Side-chain replacements in a minibinder against FliW

The target was the flagellar assembly protein FliW from Clostridium estertheticum.

Target sequence: MELCTRYFGTINYNNQNVISFENGIPGFEDLRKFTLIDVENVDNLTCLQSLEDGNICLFMVPPATLVDNYDIDVNDKIVDELELKSQEEAELYTLLNIKDNMRETTANLRCPIIINTTTNKGLQGVLENTTYEIREKIYK

Starting binder: RHIRLPSFYPSSSSDDSVEDMLEKLWRQLTPEERENALKNSRRYMDEGQDDAIRKGQLLSYVN

In silico complex, binder last:
């Protein structure tokens, strides 16, 4: 299967590379199939690439690159939605809000993306009872 | 039932700061790619994330 993408040219993928976001992502609720593409020459930077719109690529980093001690508990609803059996199946990402002035770029530490790498299911949730914001500054 | 995801998963093999990572990304993007990145970020933040939180549309993590 082929897709023409804005950032990576024409990519080839198979069903094993498809990550399902059954309810999409806010702002992109109609896009439900994505793949992960590591950005070449930029360690820890990942693109959540839509397989339904080649112009839609959401840049993400692991929370541990931004803050120490980013602990979350995953409740039964998320466990069931992702069919998550253990912590080893889960990967966490934070979406970047990229700005023209890079020093103004923020990360959404309040609403991380979680992906079950065994079932290839993902969703965006929200942390309750946290001081993290949806627009946490990256530059100090 | 809850599954705890500990924050102690170490960041990878890179010595680069997140600031260096963003600079590297920006340098390798064309002007058209940069504009697309800004457009997508505005869409998901301004038209998506703010609205979803206001409407309570996201599943909650515990804590």
């Amino acid at each position: 299967m082929e897709l023409c993408t804005r950032y990576f040219g024409t990519i080839n993928y198979n069903n094993q590379n498809v990550i399902s976001f059954e309810n999409g992502i806010p702002g992109f609720e109609d896009l439900r199939k994505f793949t992960l593409i590591d950005v070449e020459n930029v360690d820890n930077l990942t693109c959540l690439q839509s397989l339904e719109d080649g112009n839609i690529c959401l840049f993400m980093v692991p929370p541990a690159t931004l803050v120490d001690n980013y602990d979350i508990d995953v409740n039964d609803k998320i466990v069931d939605e992702l069919e998550l059996k253990s912590q080893e199946e889960a990967e966490l990402y934070t979406l970047l809000n990229i700005k023209d002035n890079m020093r103004e770029t923020t990360a959404n530490l309040r609403c991380p993306i979680i992906i079950n790498t065994t079932t290839n299911k993902g969703l965006q949730g929200v942390l309750e009872n946290t001081t993290y914001e949806i627009r946490e500054k990256i530059y100090k | 039932r809850h599954i705890r995801l500990p924050s102690f998963y170490p960041s990878s093999s890179s010595d680069d700061s997140v600031e260096d990572m963003l600079e590297k990304l920006w340098r390798q993007l064309t002007p058209e790619e940069r504009e697309n990145a800004l457009k997508n970020s505005r869409r998901y933040m301004d038209e998506g994330q703010d609205d979803a939180i206001r409407k309570g549309q996201l599943l909650s993590y515990v804590n």

All structures and binding effects described here were predicted by computation, and none was measured.

1. Met21Ala + Met45Leu left predicted affinity about where it began. In the binder's first helix, alanine gave up most of Met21's contact with target Val42 and Asn44. In the second helix, Leu45 still met target Asn97 but no longer reached Ile134 or Arg135. These contacts appeared dispensable, and the starting design remained the running best.

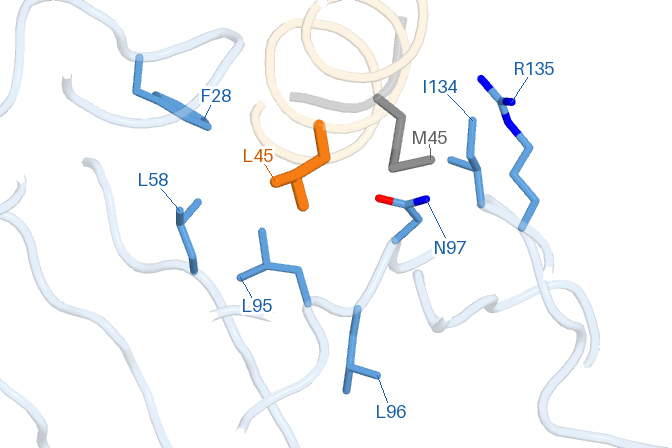
Met45Leu near target Asn97, Ile134 and Arg135, with the old side chain gray, the new one orange and target residues blue. Here and below, any dashes link polar atoms that lie close in one sampled model; the discussion ignores those that don't recur across predictions.

2. Arg4Gln + Tyr9Phe made no appreciable difference to predicted affinity and was not retained. Glutamine removed a salt bridge between the binder's strand and target Asp71, while loop residue 9 only grazed the target with either ring. The salt bridge was apparently not essential.

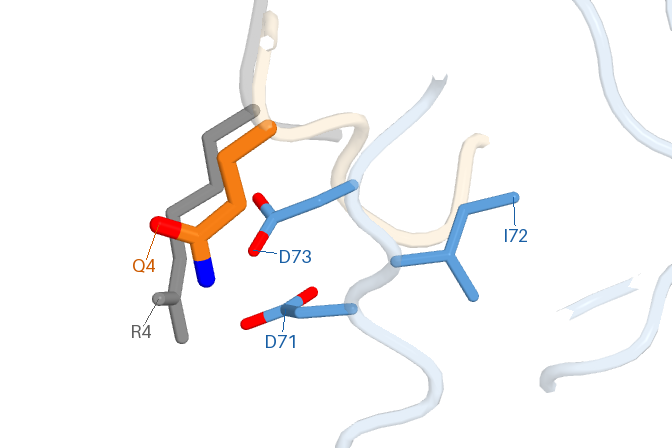
Arg4Gln beside target Asp71, Ile72 and Asp73.

3. With Ile3Met + Tyr44Ala, predicted affinity was higher, and the candidate became the running best. Met3 preserved the strand's backbone hydrogen bond to target Val74 and lay against Val79, Leu84 and Ser86. In the second helix, Ala44 kept only target Phe28, surrendering tyrosine's packing on Leu58, Leu95 and Leu96 and its hydrogen bonds. Binder Asn40 gained a bond to the backbone of target Cys57. Removing the ring may have let the helix settle, but neither replacement was tested alone.

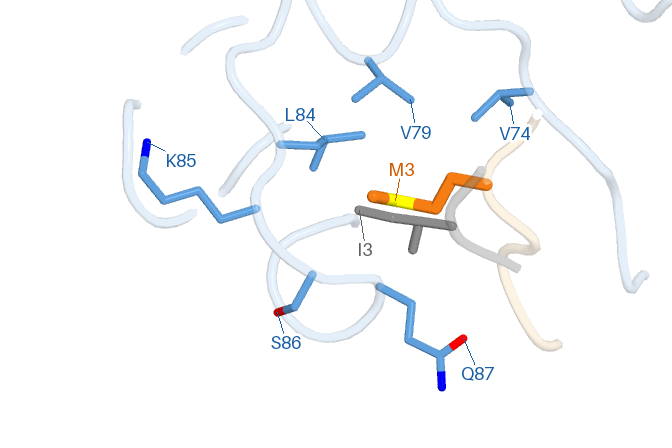
Ile3Met among target Val74, Val79, Leu84 and Ser86.

4. Leu25Ile + Asn40Gln gave much lower predicted affinity and was discarded. Ile25, in the first helix, still touched target Leu45 but lost Phe59, perhaps because it branches closer to the backbone. Gln40, in the second helix, stayed against target Ile56 without asparagine's hydrogen bonds to the Asn55 and Cys57 backbone. Their shares of the loss could not be separated.

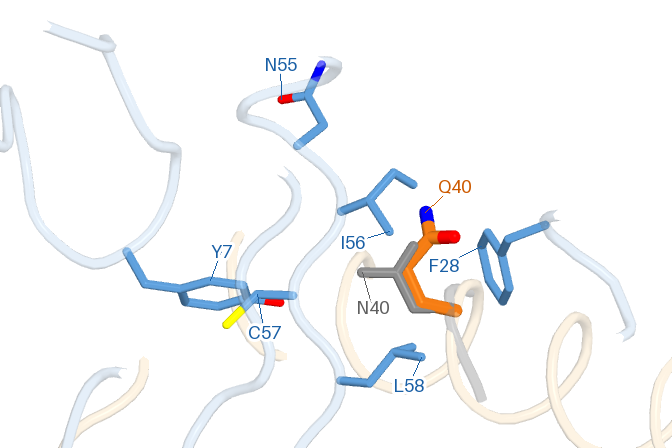
Asn40Gln beside target Asn55, Ile56 and Cys57.

5. Predicted affinity held steady with Leu38Glu + Val62Phe, so the running best stood. Glu38, in the second helix, kept leucine's contacts with target Ile98, Lys99 and Asp100. Its new hydrogen bond to the Asp100 backbone may have been offset by repulsion between the two acids. Binder residue 62, in the tail, had no lasting contact before or after.

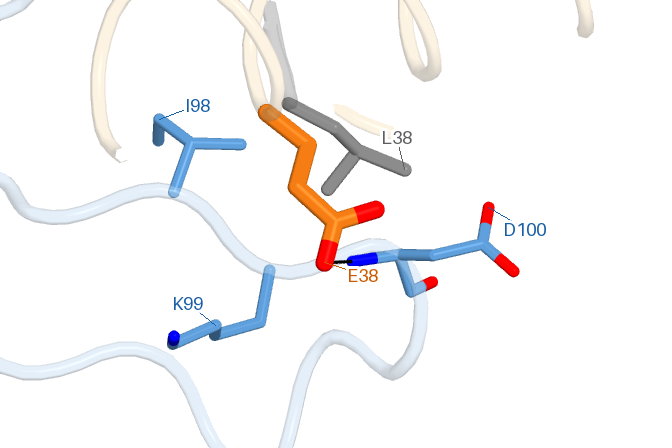
Leu38Glu with target Ile98, Lys99 and Asp100.

6. Asn36Arg + Met45Phe, both in the second helix, roughly matched the running best in predicted affinity and was set aside. Arg36 lost hydrogen bonds to target Tyr7 and Asn55 and brought positive charge near Arg6. Phe45 spread onto target Leu95, Leu96, Asn108 and Ile134. The effects may have cancelled, or both may have been small.

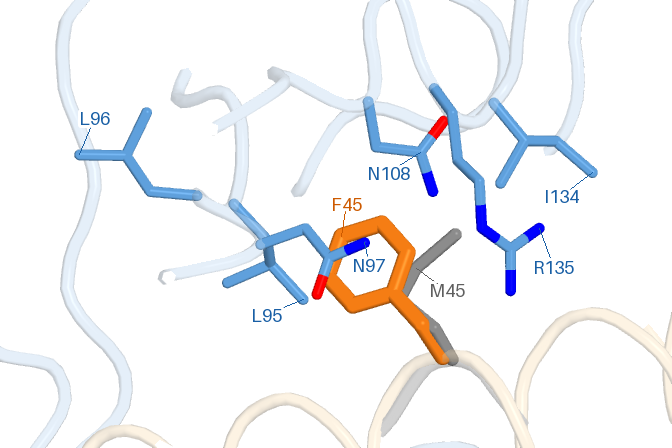
Met45Phe among target Leu95, Leu96, Asn97, Ile134 and Arg135.

7. Leu5Ile + Gln49Met left predicted affinity essentially unchanged and was not kept. Ile5 maintained the strand's backbone pairing with target Ile72 and its hydrophobic contacts, losing only Gln87. Residue 49, in the second helix, moved from target Cys111 to Ile134 and Arg135, and the binder as a whole shifted on the target.

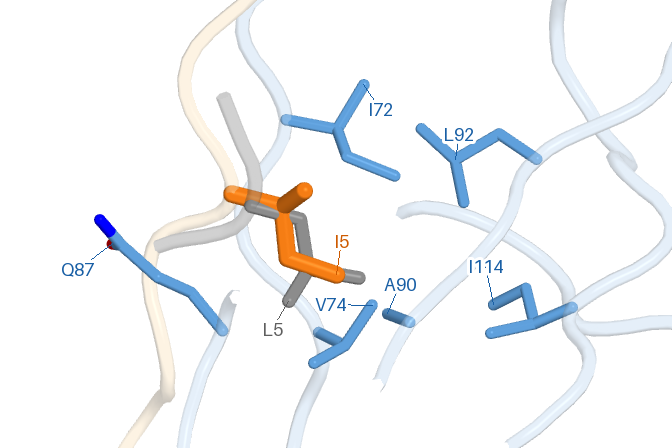
Leu5Ile among target Ile72, Val74, Ala90 and Leu92.

8. For Asn36Phe + Leu38Phe, predicted affinity was neither higher nor lower, and the running best stayed. Phe36 rested on target Arg6 and Asn55 but could not make asparagine's hydrogen bonds. Phe38 lost target Ile98, which binder Ala37 picked up. Both positions seemed tolerant of varied chemistry.

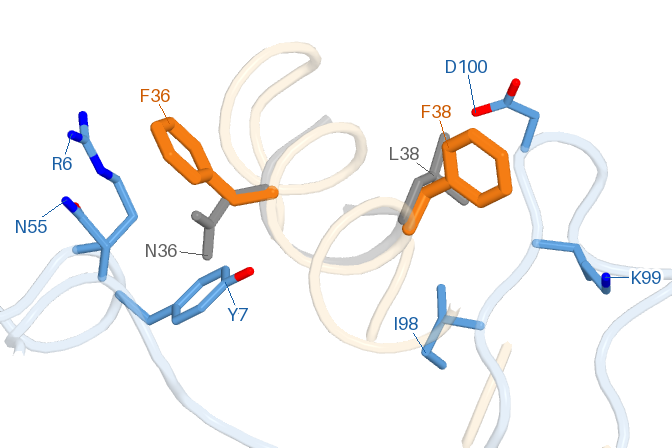
Asn36Phe + Leu38Phe near target Arg6, Tyr7, Asn55, Lys99 and Asp100.

9. Arg1Ser + Pro6Lys brought higher predicted affinity, and both replacements were carried forward. At the binder's N-terminus, serine largely let go of target Asp76. In the strand, Lys6 lay against target Asp71, whereas proline had touched Gln87, and neighboring binder Ser7 gained contact with target Pro63 and a hydrogen bond to the Ala64 backbone. Charge complementarity or release of proline's backbone constraint could have contributed.

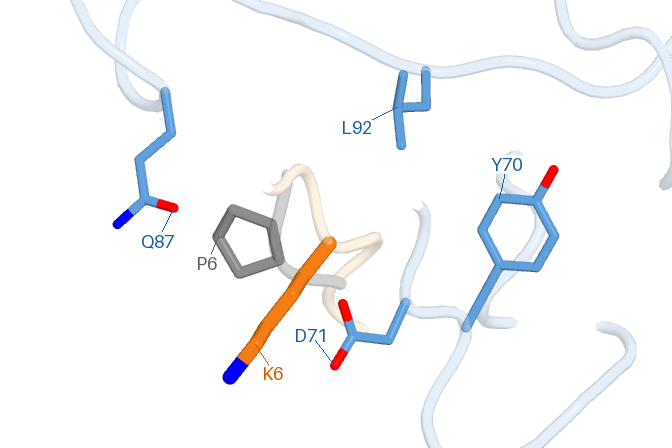
Pro6Lys near target Tyr70, Asp71 and Gln87.

10. Predicted affinity was lower with Glu33Ile + Ala37Leu, which was dropped. In the second helix, Ile33 still touched target Tyr7 but lost the backbone hydrogen bond to it. Leu37 added packing against target Tyr7, Phe59 and Ile98, yet binder Asn36 no longer packed on Tyr7. The added bulk may have disturbed an already close fit.

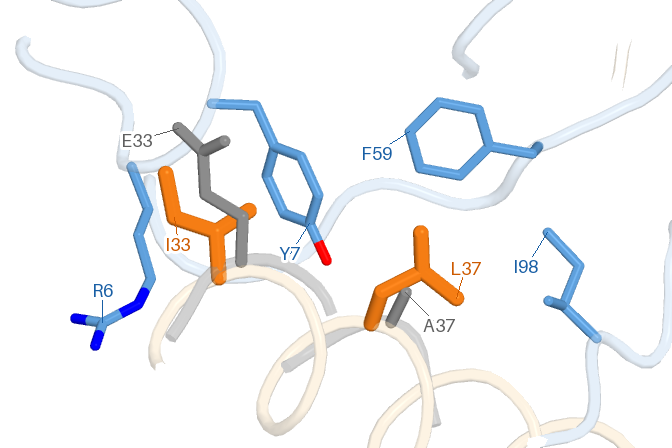
Glu33Ile + Ala37Leu around target Tyr7, Phe59 and Ile98.

11. Gln28His + Arg43Met had lower predicted affinity than the running best and went no further. His28, ending the first helix, lost glutamine's hydrogen bond to the backbone of target Glu40. Met43, in the second helix, still covered target Phe28 but could not replace arginine's bond to the Gly27 backbone. Either missing polar anchor could have been responsible.

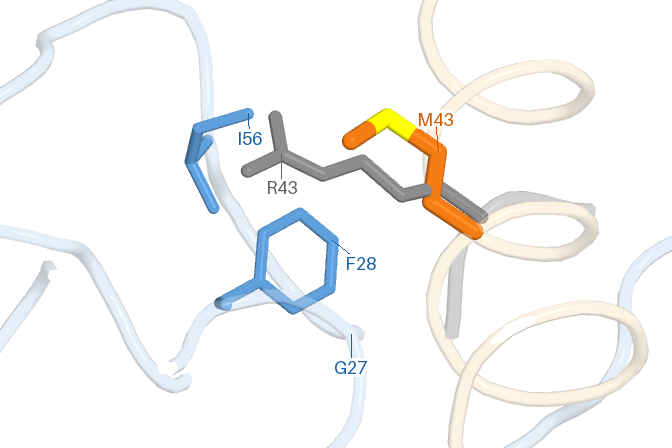
Arg43Met beside target Gly27, Phe28 and Ile56.

12. Glu19Gln + Gln49Ser yielded higher predicted affinity and became the running best. In the first helix, Gln19 stayed against target Ile138 and Tyr139 and added a hydrogen bond to the Ile138 backbone, plausibly because an amide can donate where a carboxylate cannot. Ser49 bonded to target Asn108 and Gln124, as glutamine had in the preceding design, and leaned on Ile134 instead of Cys111. Neither replacement could be credited alone.

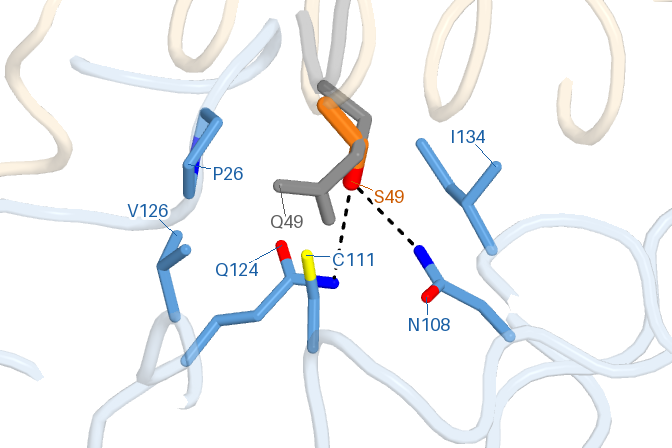
Gln49Ser among target Asn108, Cys111, Gln124 and Ile134.

13. After Lys6Asn + Trp26Gln, predicted affinity was lower, and the candidate was rejected. Asn6 hydrogen-bonded to target Asp71 but offered it no opposite charge. In the first helix, Gln26 kept target Met102 and lost Ile98, a hydrophobic partner better suited to tryptophan's ring. Binder Pro10 also came away from target Asn44, Pro62 and Thr65.

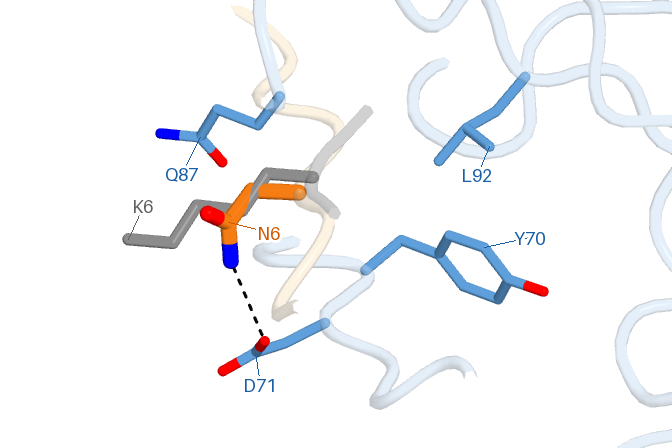
Lys6Asn near target Tyr70, Asp71 and Gln87.

14. Met21Phe + Val62Ile led to lower predicted affinity and was not adopted. Phe21 touched target Val42, Asp43 and Asn44, but both it and binder Pro10 lost target Thr65. Because binder residue 62 scarcely engaged the target in either form, a poor fit of the rigid ring seemed the likelier cause.

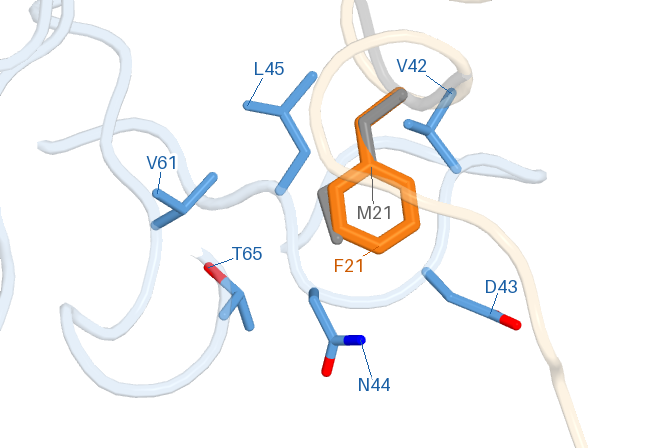
Met21Phe beside target Val42, Asp43, Asn44 and Thr65.

15. The candidate Ser7Met + Leu25Trp came out lower in predicted affinity, leaving the running best in place. In the loop after the strand, Met7 reached target Pro62 and Leu92 but lacked the hydroxyl that had bonded to the Ala64 backbone, and binder Pro10 lost its packing. Trp25 added target Val42 and Ile98 to Leu45 and Phe59. The extra hydrophobic contact apparently did not make up for the disturbed loop.

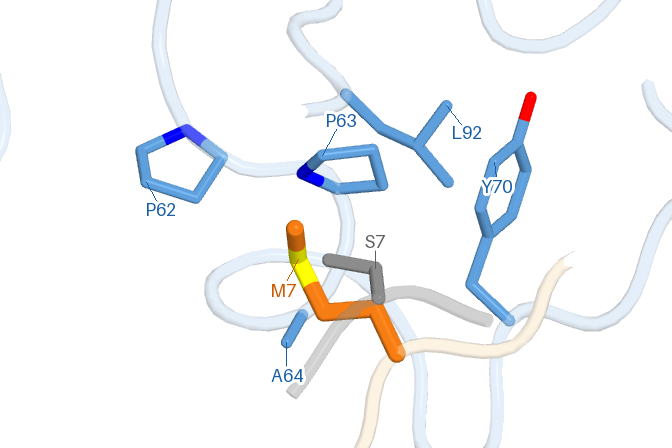
Ser7Met among target Pro62, Pro63, Ala64, Tyr70 and Leu92.

16. Asn40Leu + Leu58Glu produced no clear change in predicted affinity and was left out. Leu40 exchanged asparagine's hydrogen bonds to the target backbone for broader packing across target Phe28, Ile56 and Cys57, suggesting that those bonds were replaceable. Binder residue 58, in the tail, had no stable partner as either leucine or glutamate.

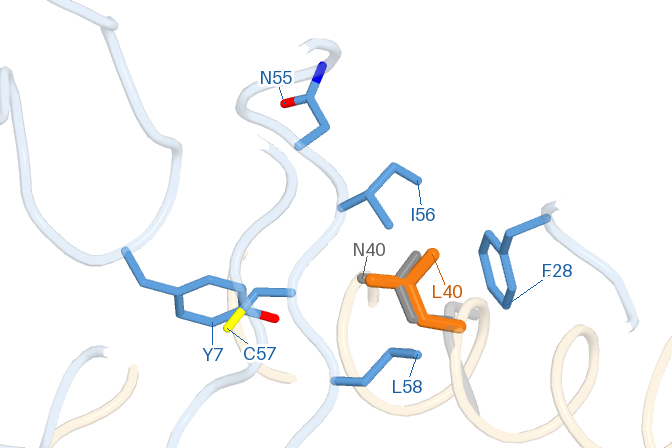
Asn40Leu with target Phe28, Asn55, Ile56 and Cys57.

17. Predicted affinity was much lower with Arg43Phe + Ala44Lys, and both replacements were discarded. Phe43 kept neither arginine's hydrogen bond to target Gly27 nor its contact with Phe28. Lys44 still met target Phe28, but its charge probably suited that hydrophobic patch poorly. Binder Asn40 and Ser41 also lost bonds to the backbone of target Cys57 and Leu96, respectively.

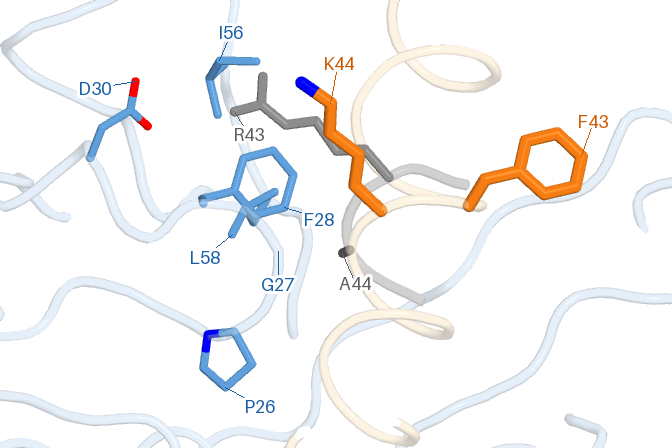
Arg43Phe + Ala44Lys near target Gly27, Phe28, Ile56 and Leu58.

The best design overall was candidate 12, which carried Arg1Ser + Ile3Met + Pro6Lys + Glu19Gln + Tyr44Ala + Gln49Ser. Its predicted affinity was much higher than that of the starting binder, and its interface was modelled with confidence.

Final binder: SHMRLKSFYPSSSSDDSVQDMLEKLWRQLTPEERENALKNSRRAMDEGSDDAIRKGQLLSYVN

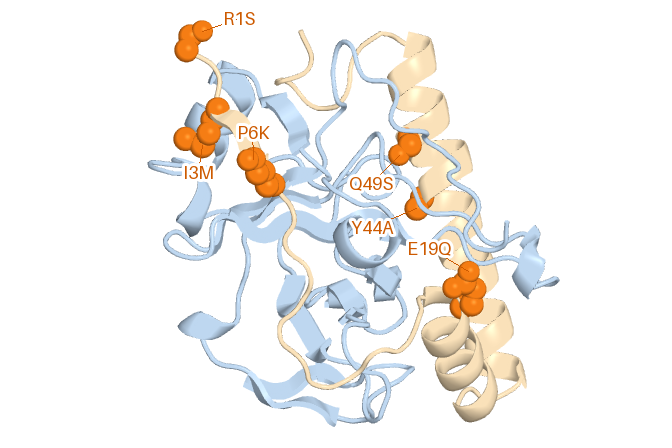
The final complex, with the target pale blue, the binder pale orange and side chains that differ from the start as orange spheres.

The predictions favored a binder strand paired with the backbone of target Ile72 and Val74, bearing hydrophobic side chains at positions 3 and 5, lysine at 6 beside target Asp71, and a small hydrogen-bonding serine at 7. In the first helix, they favored Leu25 on target Leu45 and Phe59, Trp26 on target Ile98 and Met102, and glutamines at 19 and 28 bonded to the target backbone. In the second, they favored Glu33 and Ala37 by target Tyr7, Arg43 reaching target Gly27, alanine at 44, and serine at 49 bonded to target Asn108 and Gln124. Because replacements came in pairs, each of these preferences was an inference.

Binder positions 36, 38 and 45 accepted varied side chains, and changes in the tail brought no gain. The predictions argued against bulkier residues at 7, 21 and 37, exchanging Leu25 or Arg43, and placing lysine at 44, even where a larger side chain touched more of the target.